The target was a carrier domain-containing protein from Actinomycetes, possibly a single domain of the full protein. Its site comprised several helical stretches and adjoining loops, with hydrophobic and charged side chains lying close together.

Target sequence: MTELDDTASVVLNTLSEVLGKPIGELRAREALATHGWDSLSSLEALSRLESRLAVTLDLRAYHAAHTVTALIDLVAAAATSNAGAGRRG

Starting antibody Fv: VH: QVQLVQSGAEVKKPGSSVKVSCKASGGTFSLYAYSWVRQAPGQGLEYLGEVDQKKDIINYNKKFKGRVTITADKSTSTAYMELSSLRSEDTAVYYCARFDYPEDDDEPDYIYWGQGTMVTVSS VL: DVVMTQSPLSLPVTLGQPASISCRSSQSLVDNKGKSYLNWFQQRPGQSPRRLIYKASIRDSGVPDRFSGSGSGTDFTLKISRVEAEDVGVYYCMQTFFLPLTFGQGTKLEIK

Predicted complex (target, then binder):
């Protein structure tokens, strides 16, 4: 419950740091491409998100996420799975 | 004209919950984010979180560790904030606010405040 | 969390004289276009806060021109060129770059 409660904030703050944009702009424009999202920024964001939330993101799903909301949903799902399922081979 | 009208003052015992409402008028409710901020007597302002109706996103200040629940009802144009496991330090005026984040960088940001709701937590 | 630090916390001022309030953030609030996401609010006793300045230096609609904001990045200033009796209240800075949104402690402006 508490981890999911702040996931959106962690994603938004990470994007703000990496893209140099305030959270208000990230909310106003959903499409990541409008914020200068590219391979370098996406790699930097991926690294920070996995570290901060102690998750491993599905790279295919990550690469397919084109909006701020899609990233939030992806990260939230990964955080829930990691917390509830434990590690299985 | 944009108006945010909050529910009335409440007196609560420690350990209980309070739910404050914020009815919006003067615009399309589903296009905006509604934030909650509180102010203890004689103290400064503290952000609790928000609900973004356009994006269906809820953000919480992690300081409250799951004690705050923010919701909205589009059919009544009303945002809600519920604070559980109340403590005496939760005594404060609770404000809702609408922070407009226009898509055009050249447009000004707008902010509208409710009138505040006094919540007193005492034994 | 971004810590916002105001100084002074109490500001007695003579009517008609200038006043200056400082706000410093623990992290830069400047975006990639050079705009700083710092707001200034005025709160009169018993009232909701009212925004005076946004984006560090832009006066909100209906705010008298005696109020001005300056600064960028981490250091910001609110100035009142000539204090009037209705300016009594508490002034807050607030950042809107990162979540959670955070406020300075407030500066109580009083007429001496």
């Amino acid at each position: 419950m508490t981890e999911l409660d702040d996931t959106a904030s962690v994603v938004l703050n990470t994007l703000s740091e990496v893209l140099g944009k305030p959270i208000g702009e990230l909310r106003a424009r959903e499409a990541l491409a409008t914020h200068g999202w590219d391979s370098l920024s996406s790699l930097e964001a991926l690294s920070r998100l996995e570290s901060r939330l102690a998750v491993t993101l599905d790279l295919r799903a990550y690469h397919a996420a084109h909006t701020v909301t899609a990233l939030i949903d992806l990260v939230a799902a990964a955080a829930t799975s990691n917390a509830g399922a434990g590690r299985r081979g | 004209q944009v108006q945010l009208v909050q529910s009335g003052a409440e007196v609560k015992k420690p350990g209980s919950s309070v739910k404050v409402s914020c009815k919006a008028s003067g615009g399309t409710f589903s296009l905006y984010a509604y934030s909650w901020v509180r102010q203890a007597p004689g103290q400064g302002l503290e952000y609790l979180g928000e609900v973004d109706q356009k994006k269906d996103i809820i953000n919480y200040n992690k300081k409250f560790k799951g004690r705050v629940t923010i919701t909205a009802d589009k059919s009544t144009s009303t945002a809600y904030m519920e604070l559980s496991s109340l403590r005496s330090e939760d005594t404060a005026v609770y404000y809702c606010a609408r922070f407009d984040y226009p898509e055009d960088d050249d447009e000004p940001d707008y902010i509208y405040w409710g009138q505040g709701t006094m919540v007193t937590v005492s034994s | 969390d971004v810590v916002m630090t105001q100084s002074p916390l109490s500001l007695p001022v003579t009517l008609g004289q200038p006043a200056s309030i400082s706000c410093r953030s623990s992290q830069s609030l400047v975006d990639n276009k050079g705009k700083s996401y710092l707001n200034w609010f005025q709160q009169r006793p018993g009232q909701s806060p009212r925004r005076l300045i946004y984006k560090a230096s832009i006066r909100d609609s209906g705010v008298p021109d005696r109020f001005s904001g300056s600064g960028s990045g981490t250091d910001f200033t609110l100035k009142i060129s000539r204090v009037e009796a209705e300016d009594v209240g508490v002034y807050y800075c607030m950042q809107t770059f990162f979540l959670p949104l955070t406020f300075g402690q407030g500066t109580k402006l009083e007429i001496k």

All structures, and every judgement of whether a mutation helped, hurt or preserved binding, were computed rather than measured. Binder residues are marked HC (heavy chain) or LC (light chain), and unmarked residues belong to the target. Numbering runs sequentially along each chain, not by an antibody scheme.

## Variant 1: HC Q53P

With HC Q53P adopted, the target was predicted to be held more tightly. Neither glutamine nor proline at this CDR-H2 position made a lasting target contact, so proline may have acted by restricting the loop's shape. HC N59 gained a hydrogen bond to the S9 backbone and HC E103 settled against R29, while packing of HC K55 with R27 and HC Y60 with D5 disappeared. The mutation was carried forward.

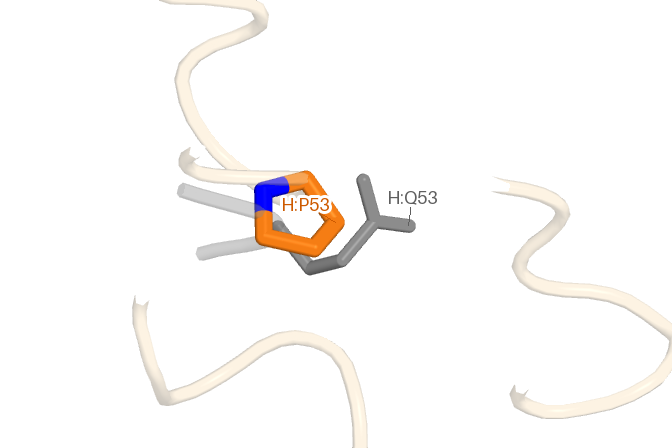
HC Q53P, old side chain gray and new orange; target residues, blue in close-ups, are too distant to appear here. Dashes in these pictures mark polar contacts in a single prediction; a bond that most other predictions lack is treated as absent in the text.

## Variant 2: LC N32S

LC N32S yielded a binder computed to be equivalent to the running best. Serine in CDR-L1 lost asparagine's hydrogen bond to the L19 backbone but retained the main-chain bond with G20, suggesting that the former was dispensable. It was not kept.

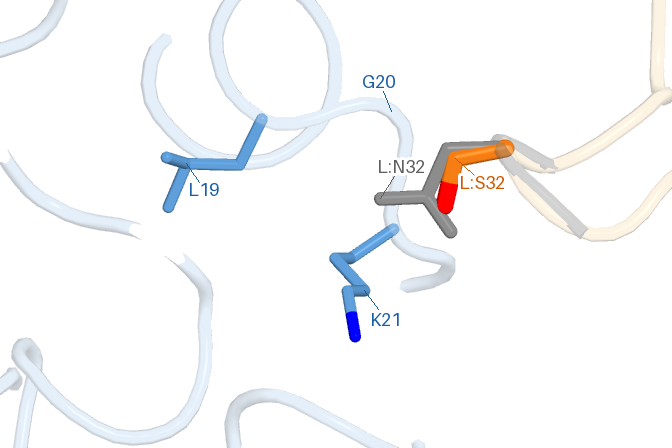
LC N32S with target L19, G20 and K21.

## Variant 3: LC F97W/L99H

By the model's reckoning, LC F97W/L99H was a far weaker binder than the running best. In CDR-L3, LC F97 had rested against S16, K21 and P22, and LC L99 against S9, L12 and I23. The variant could not be placed reliably. A larger ring or a polar histidine could each have spoiled this fit, but their effects were not separable.

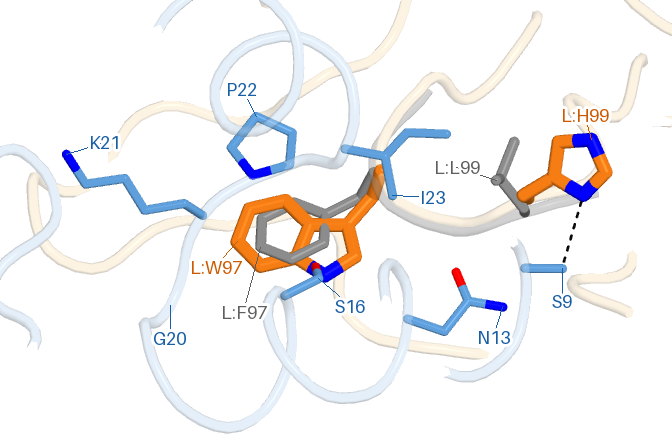
LC F97W/L99H with target S9, N13, S16 and G20 through I23.

## Variant 4: HC T28S/K55Y

In predicted binding, HC T28S/K55Y was on par with the running best. HC position 28, in CDR-H1, made no stable contact either way. HC K55 had hydrogen-bonded to the R27 backbone and formed a salt bridge with E30; tyrosine instead lay against R27, E30, V68 and I72 and hydrogen-bonded to E30. HC D52 gained a salt bridge with R27, while HC N59 lost its bond to the S9 backbone. Gains and losses apparently balanced, and neither mutation was kept.

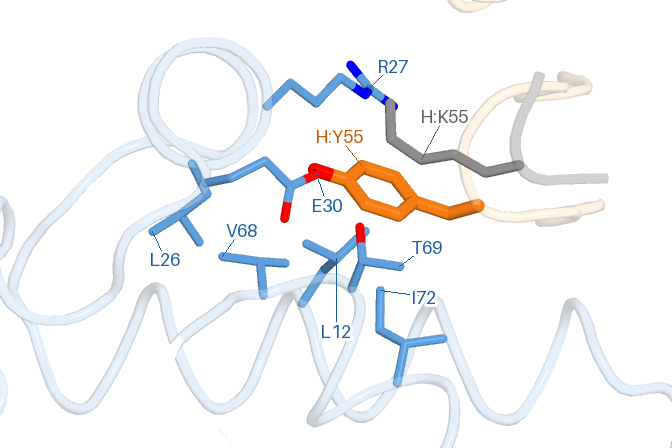
HC K55Y with target R27, E30, V68 and I72, the old binder overlaid on the new pose.

## Variant 5: LC F97L

When LC F97L was introduced, the modelled complex was much weaker. No trustworthy binding orientation emerged. Leucine preserved hydrophobicity but probably could not reproduce the flat ring's fit across S16, K21 and P22.

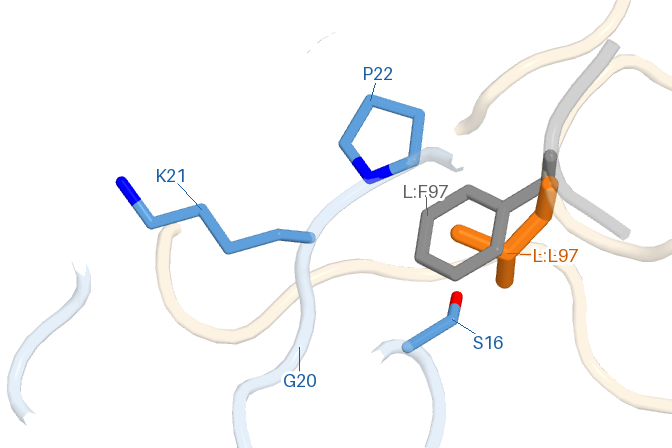
LC F97L with target S16, G20, K21 and P22.

## Variant 6: HC E50R

With HC E50R in place, the target was expected to be held far more weakly. The CDR-H2 glutamate had formed a salt bridge with R27, and the variant had no dependable pose. A long, positive side chain likely repelled or crowded that target arginine.

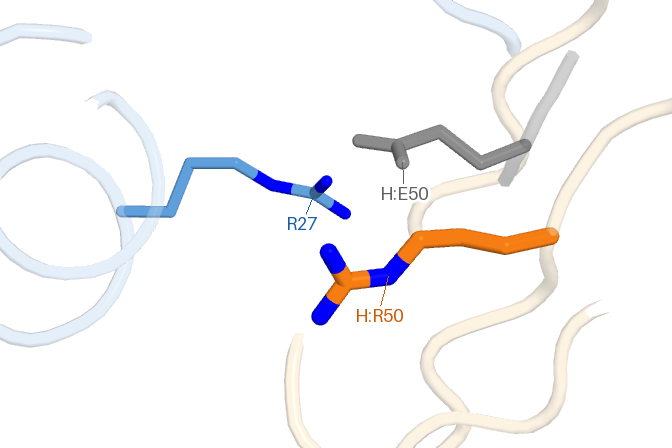
HC E50R with target R27.

## Variant 7: LC D31L

LC D31L, applied to the running best, gave a much looser predicted binder. The CDR-L1 aspartate had sat near the similarly charged E25. Leucine removed that pairing and contacted G20 and P22, but LC N32 lost its hydrogen bonds to L19 and G20, and HC I57 left I72. The hydrophobic bulk may have displaced the loop.

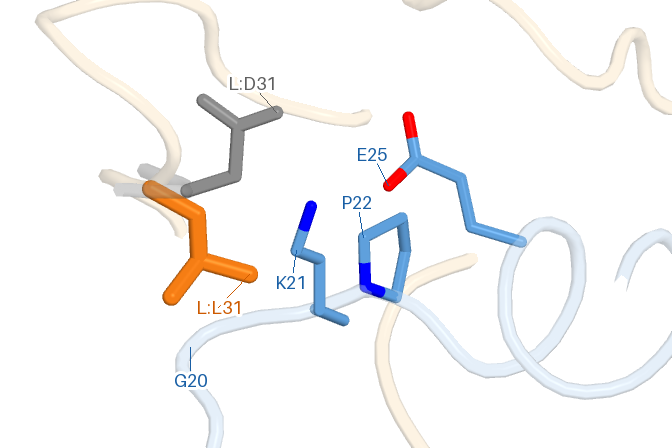
LC D31L with target G20, K21, P22 and E25.

## Variant 8: HC A33I/P108Y

The model rated HC A33I/P108Y a stronger binder than the running best. In CDR-H1, isoleucine reached R27, where alanine had made no persistent contact. HC position 108, in CDR-H3, engaged the target steadily in neither form. HC N59 exchanged its bond to the S9 backbone for one to R27. Packing around R27 was a plausible cause, though neither mutation was tested alone. Both were carried forward.

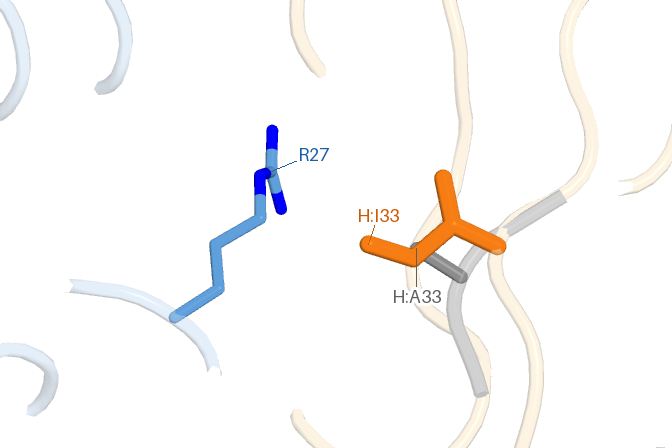
HC A33I with target R27.

## Variant 9: LC D31Y/F97L

For binding the target, LC D31Y/F97L was predicted to be far inferior to the running best. It replaced the aspartate near E25 and the ring against K21 and P22, and no reliable pose resulted. LC F97L had been damaging alone, so the tyrosine's share remained unknown.

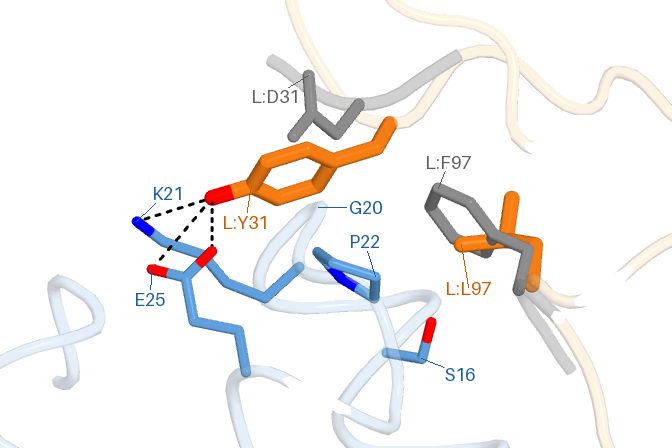
LC D31Y/F97L with target S16, G20, K21, P22 and E25.

## Variant 10: HC N59R/Y101P

Introducing HC N59R/Y101P made the computed complex much weaker. HC N59 had hydrogen-bonded to S9 and R27; arginine instead touched L12 and brought positive charge near R27. In CDR-H3, HC Y101 had lain against R27, whereas proline met A28. The binder shifted, with HC D56 reaching M1 and T2 and HC I57 trading I72 for L4. Repulsion, altered loop shape or both may have been responsible.

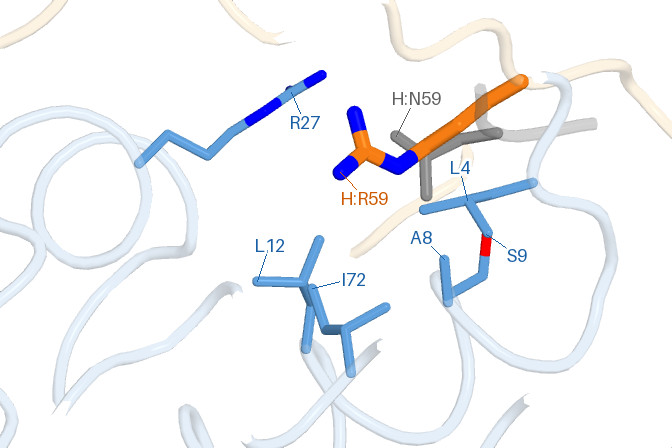
HC N59R with target L4, A8, S9, L12, R27 and I72.

## Variant 11: LC D31I

With LC D31I, the predicted hold on the target was far weaker. Isoleucine removed the charge near E25 and pressed against G20, K21 and P22, and LC Y37 gained a hydrogen bond to E25. However, LC N32 again lost its bonds to L19 and G20, and HC N59 swapped R27 for the S9 backbone. As with leucine, added packing seemed a poor trade for the neighbouring hydrogen bonds.

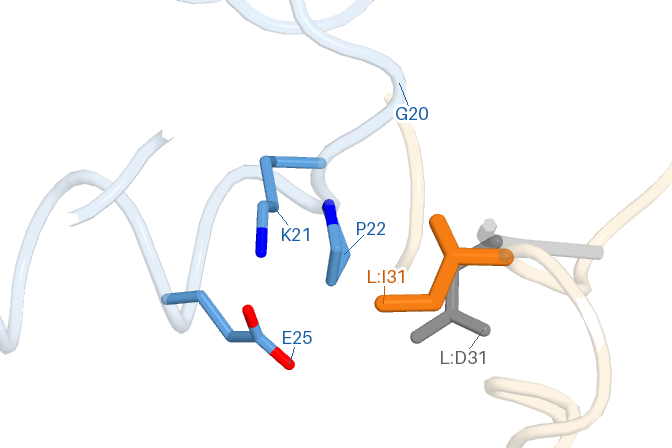
LC D31I with target G20, K21, P22 and E25.

## Variant 12: LC L99R

LC L99R yielded a far looser binder in the model. Leucine had nestled against S9, L12 and I23, with its backbone bonded to N13, whereas the variant could not be positioned with confidence. This largely nonpolar patch probably could not accommodate a long, charged side chain.

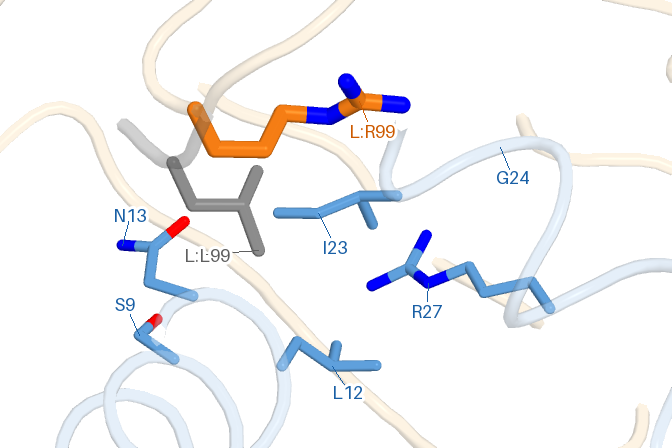
LC L99R with target S9, L12, N13, I23, G24 and R27.

## Variant 13: LC Y37R

By the model's estimate, LC Y37R was a weaker binder than the running best. Arginine kept the CDR-L1 tyrosine's contact with P22 and added a salt bridge to E25, while LC N32 and LC F97 gained packing. These contacts did not explain the decline.

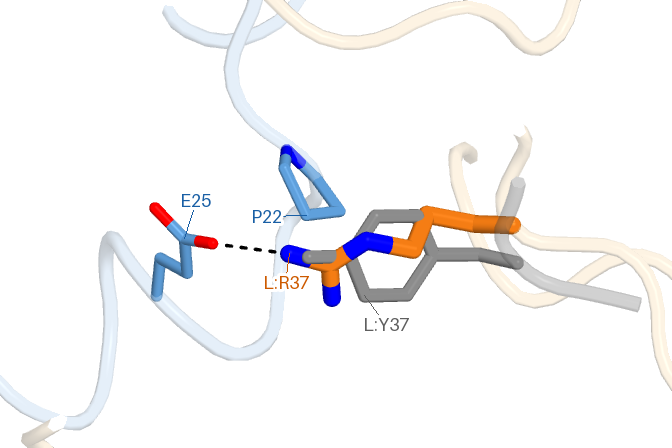
LC Y37R with target P22 and E25.

## Variant 14: LC F97S

In terms of expected binding, LC F97S left the design far inferior to the running best. Phenylalanine had covered K21 and P22 and made a main-chain bond with I23. Serine gave no credible pose, presumably because it offered too little surface to replace the ring.

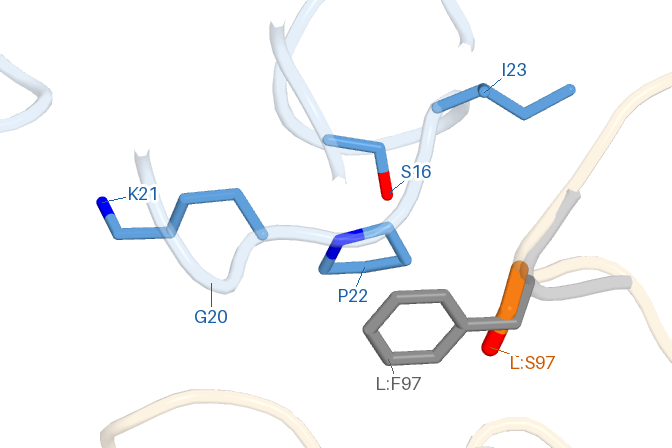
LC F97S with target S16 and G20 through I23.

## Variant 15: LC D31S

When LC D31S was introduced, the predicted complex was tighter. Serine removed the negative charge near E25 and only grazed G20 and P22. LC N32 kept its hydrogen bonds and gained packing against G20, and the LC F97 backbone bonded to S16. Unlike leucine or isoleucine, a small polar residue apparently relieved the repulsion without disturbing the loop. The mutation was carried forward.

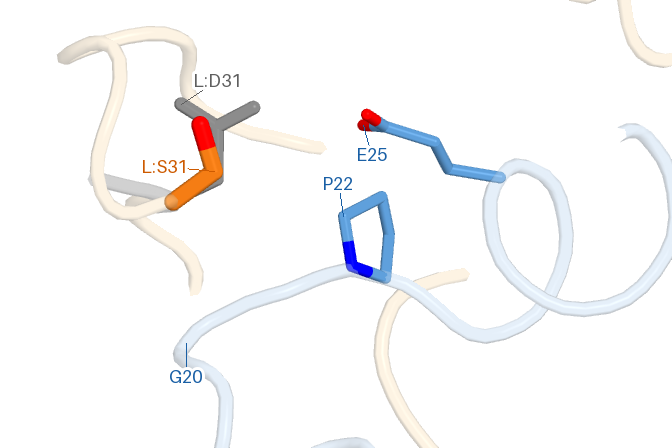
LC D31S with target G20, P22 and E25.

## Variant 16: HC E50T

With HC E50T, the target was computed to be held about as tightly as by the running best. Threonine gave up the salt bridge and scarcely reached R27. The bridge thus seemed dispensable here, perhaps because HC D52 also paired with R27. The mutation was not kept.

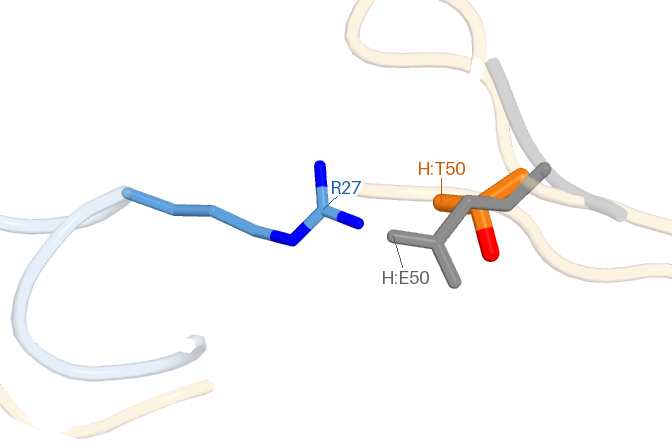
HC E50T with target R27.

## Variant 17: LC F97P

Applied to this binder, LC F97P gave much looser predicted binding. Phenylalanine had spanned G20, K21 and P22, with backbone bonds to S16 and I23. The variant adopted a different pose, with proline against E30 and backbone bonds to E30 and A31. Lacking both an aromatic ring and a backbone NH, proline probably could not sustain the original arrangement.

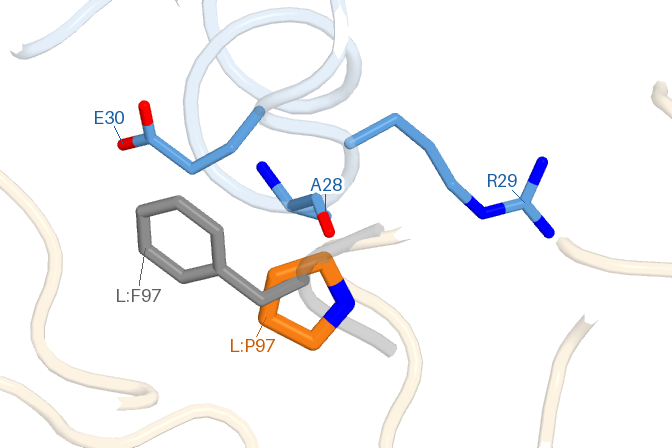
LC F97P with target A28, R29 and E30, the old binder overlaid on the new pose.

## Overall best and site preferences

The overall best combined HC A33I/Q53P/P108Y with LC D31S. It was predicted to bind far better than the start, with a confidently modelled interface.

Final sequence: VH: QVQLVQSGAEVKKPGSSVKVSCKASGGTFSLYIYSWVRQAPGQGLEYLGEVDPKKDIINYNKKFKGRVTITADKSTSTAYMELSSLRSEDTAVYYCARFDYPEDDDEYDYIYWGQGTMVTVSS VL: DVVMTQSPLSLPVTLGQPASISCRSSQSLVSNKGKSYLNWFQQRPGQSPRRLIYKASIRDSGVPDRFSGSGSGTDFTLKISRVEAEDVGVYYCMQTFFLPLTFGQGTKLEIK

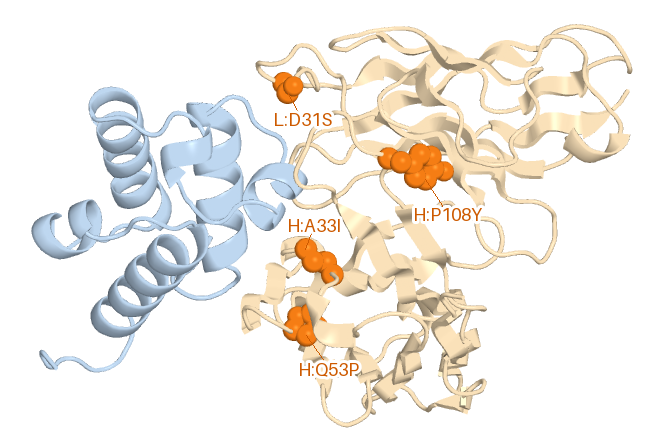
The final complex, target pale blue and binder pale orange, with side chains that differ from the start as orange spheres.

The predictions favored a hydrophobic CDR-L3, with LC F97 over G20 through P22 and LC L99 against S9, L12 and I23. Every variant that altered either fared far worse. LC F98 lay against N13, S16 and E17 but was not varied. In CDR-L1, they favored a small, neutral, polar residue at LC 31, an intact main-chain bond from LC 32 to G20, and tyrosine over arginine at LC 37.

On the heavy chain, they favored proline at HC 53 and a setting for R27 that combined packing from HC I33 (tested only with HC P108Y), a hydrogen bond from HC N59, and glutamate or neutral threonine at HC 50. HC 55 tolerated lysine or tyrosine beside E30. They argued against arginine facing R27 from HC 50 and possibly HC 59, positive charge at LC 99, bulky hydrophobic residues at LC 31, and replacing the phenylalanine at LC 97.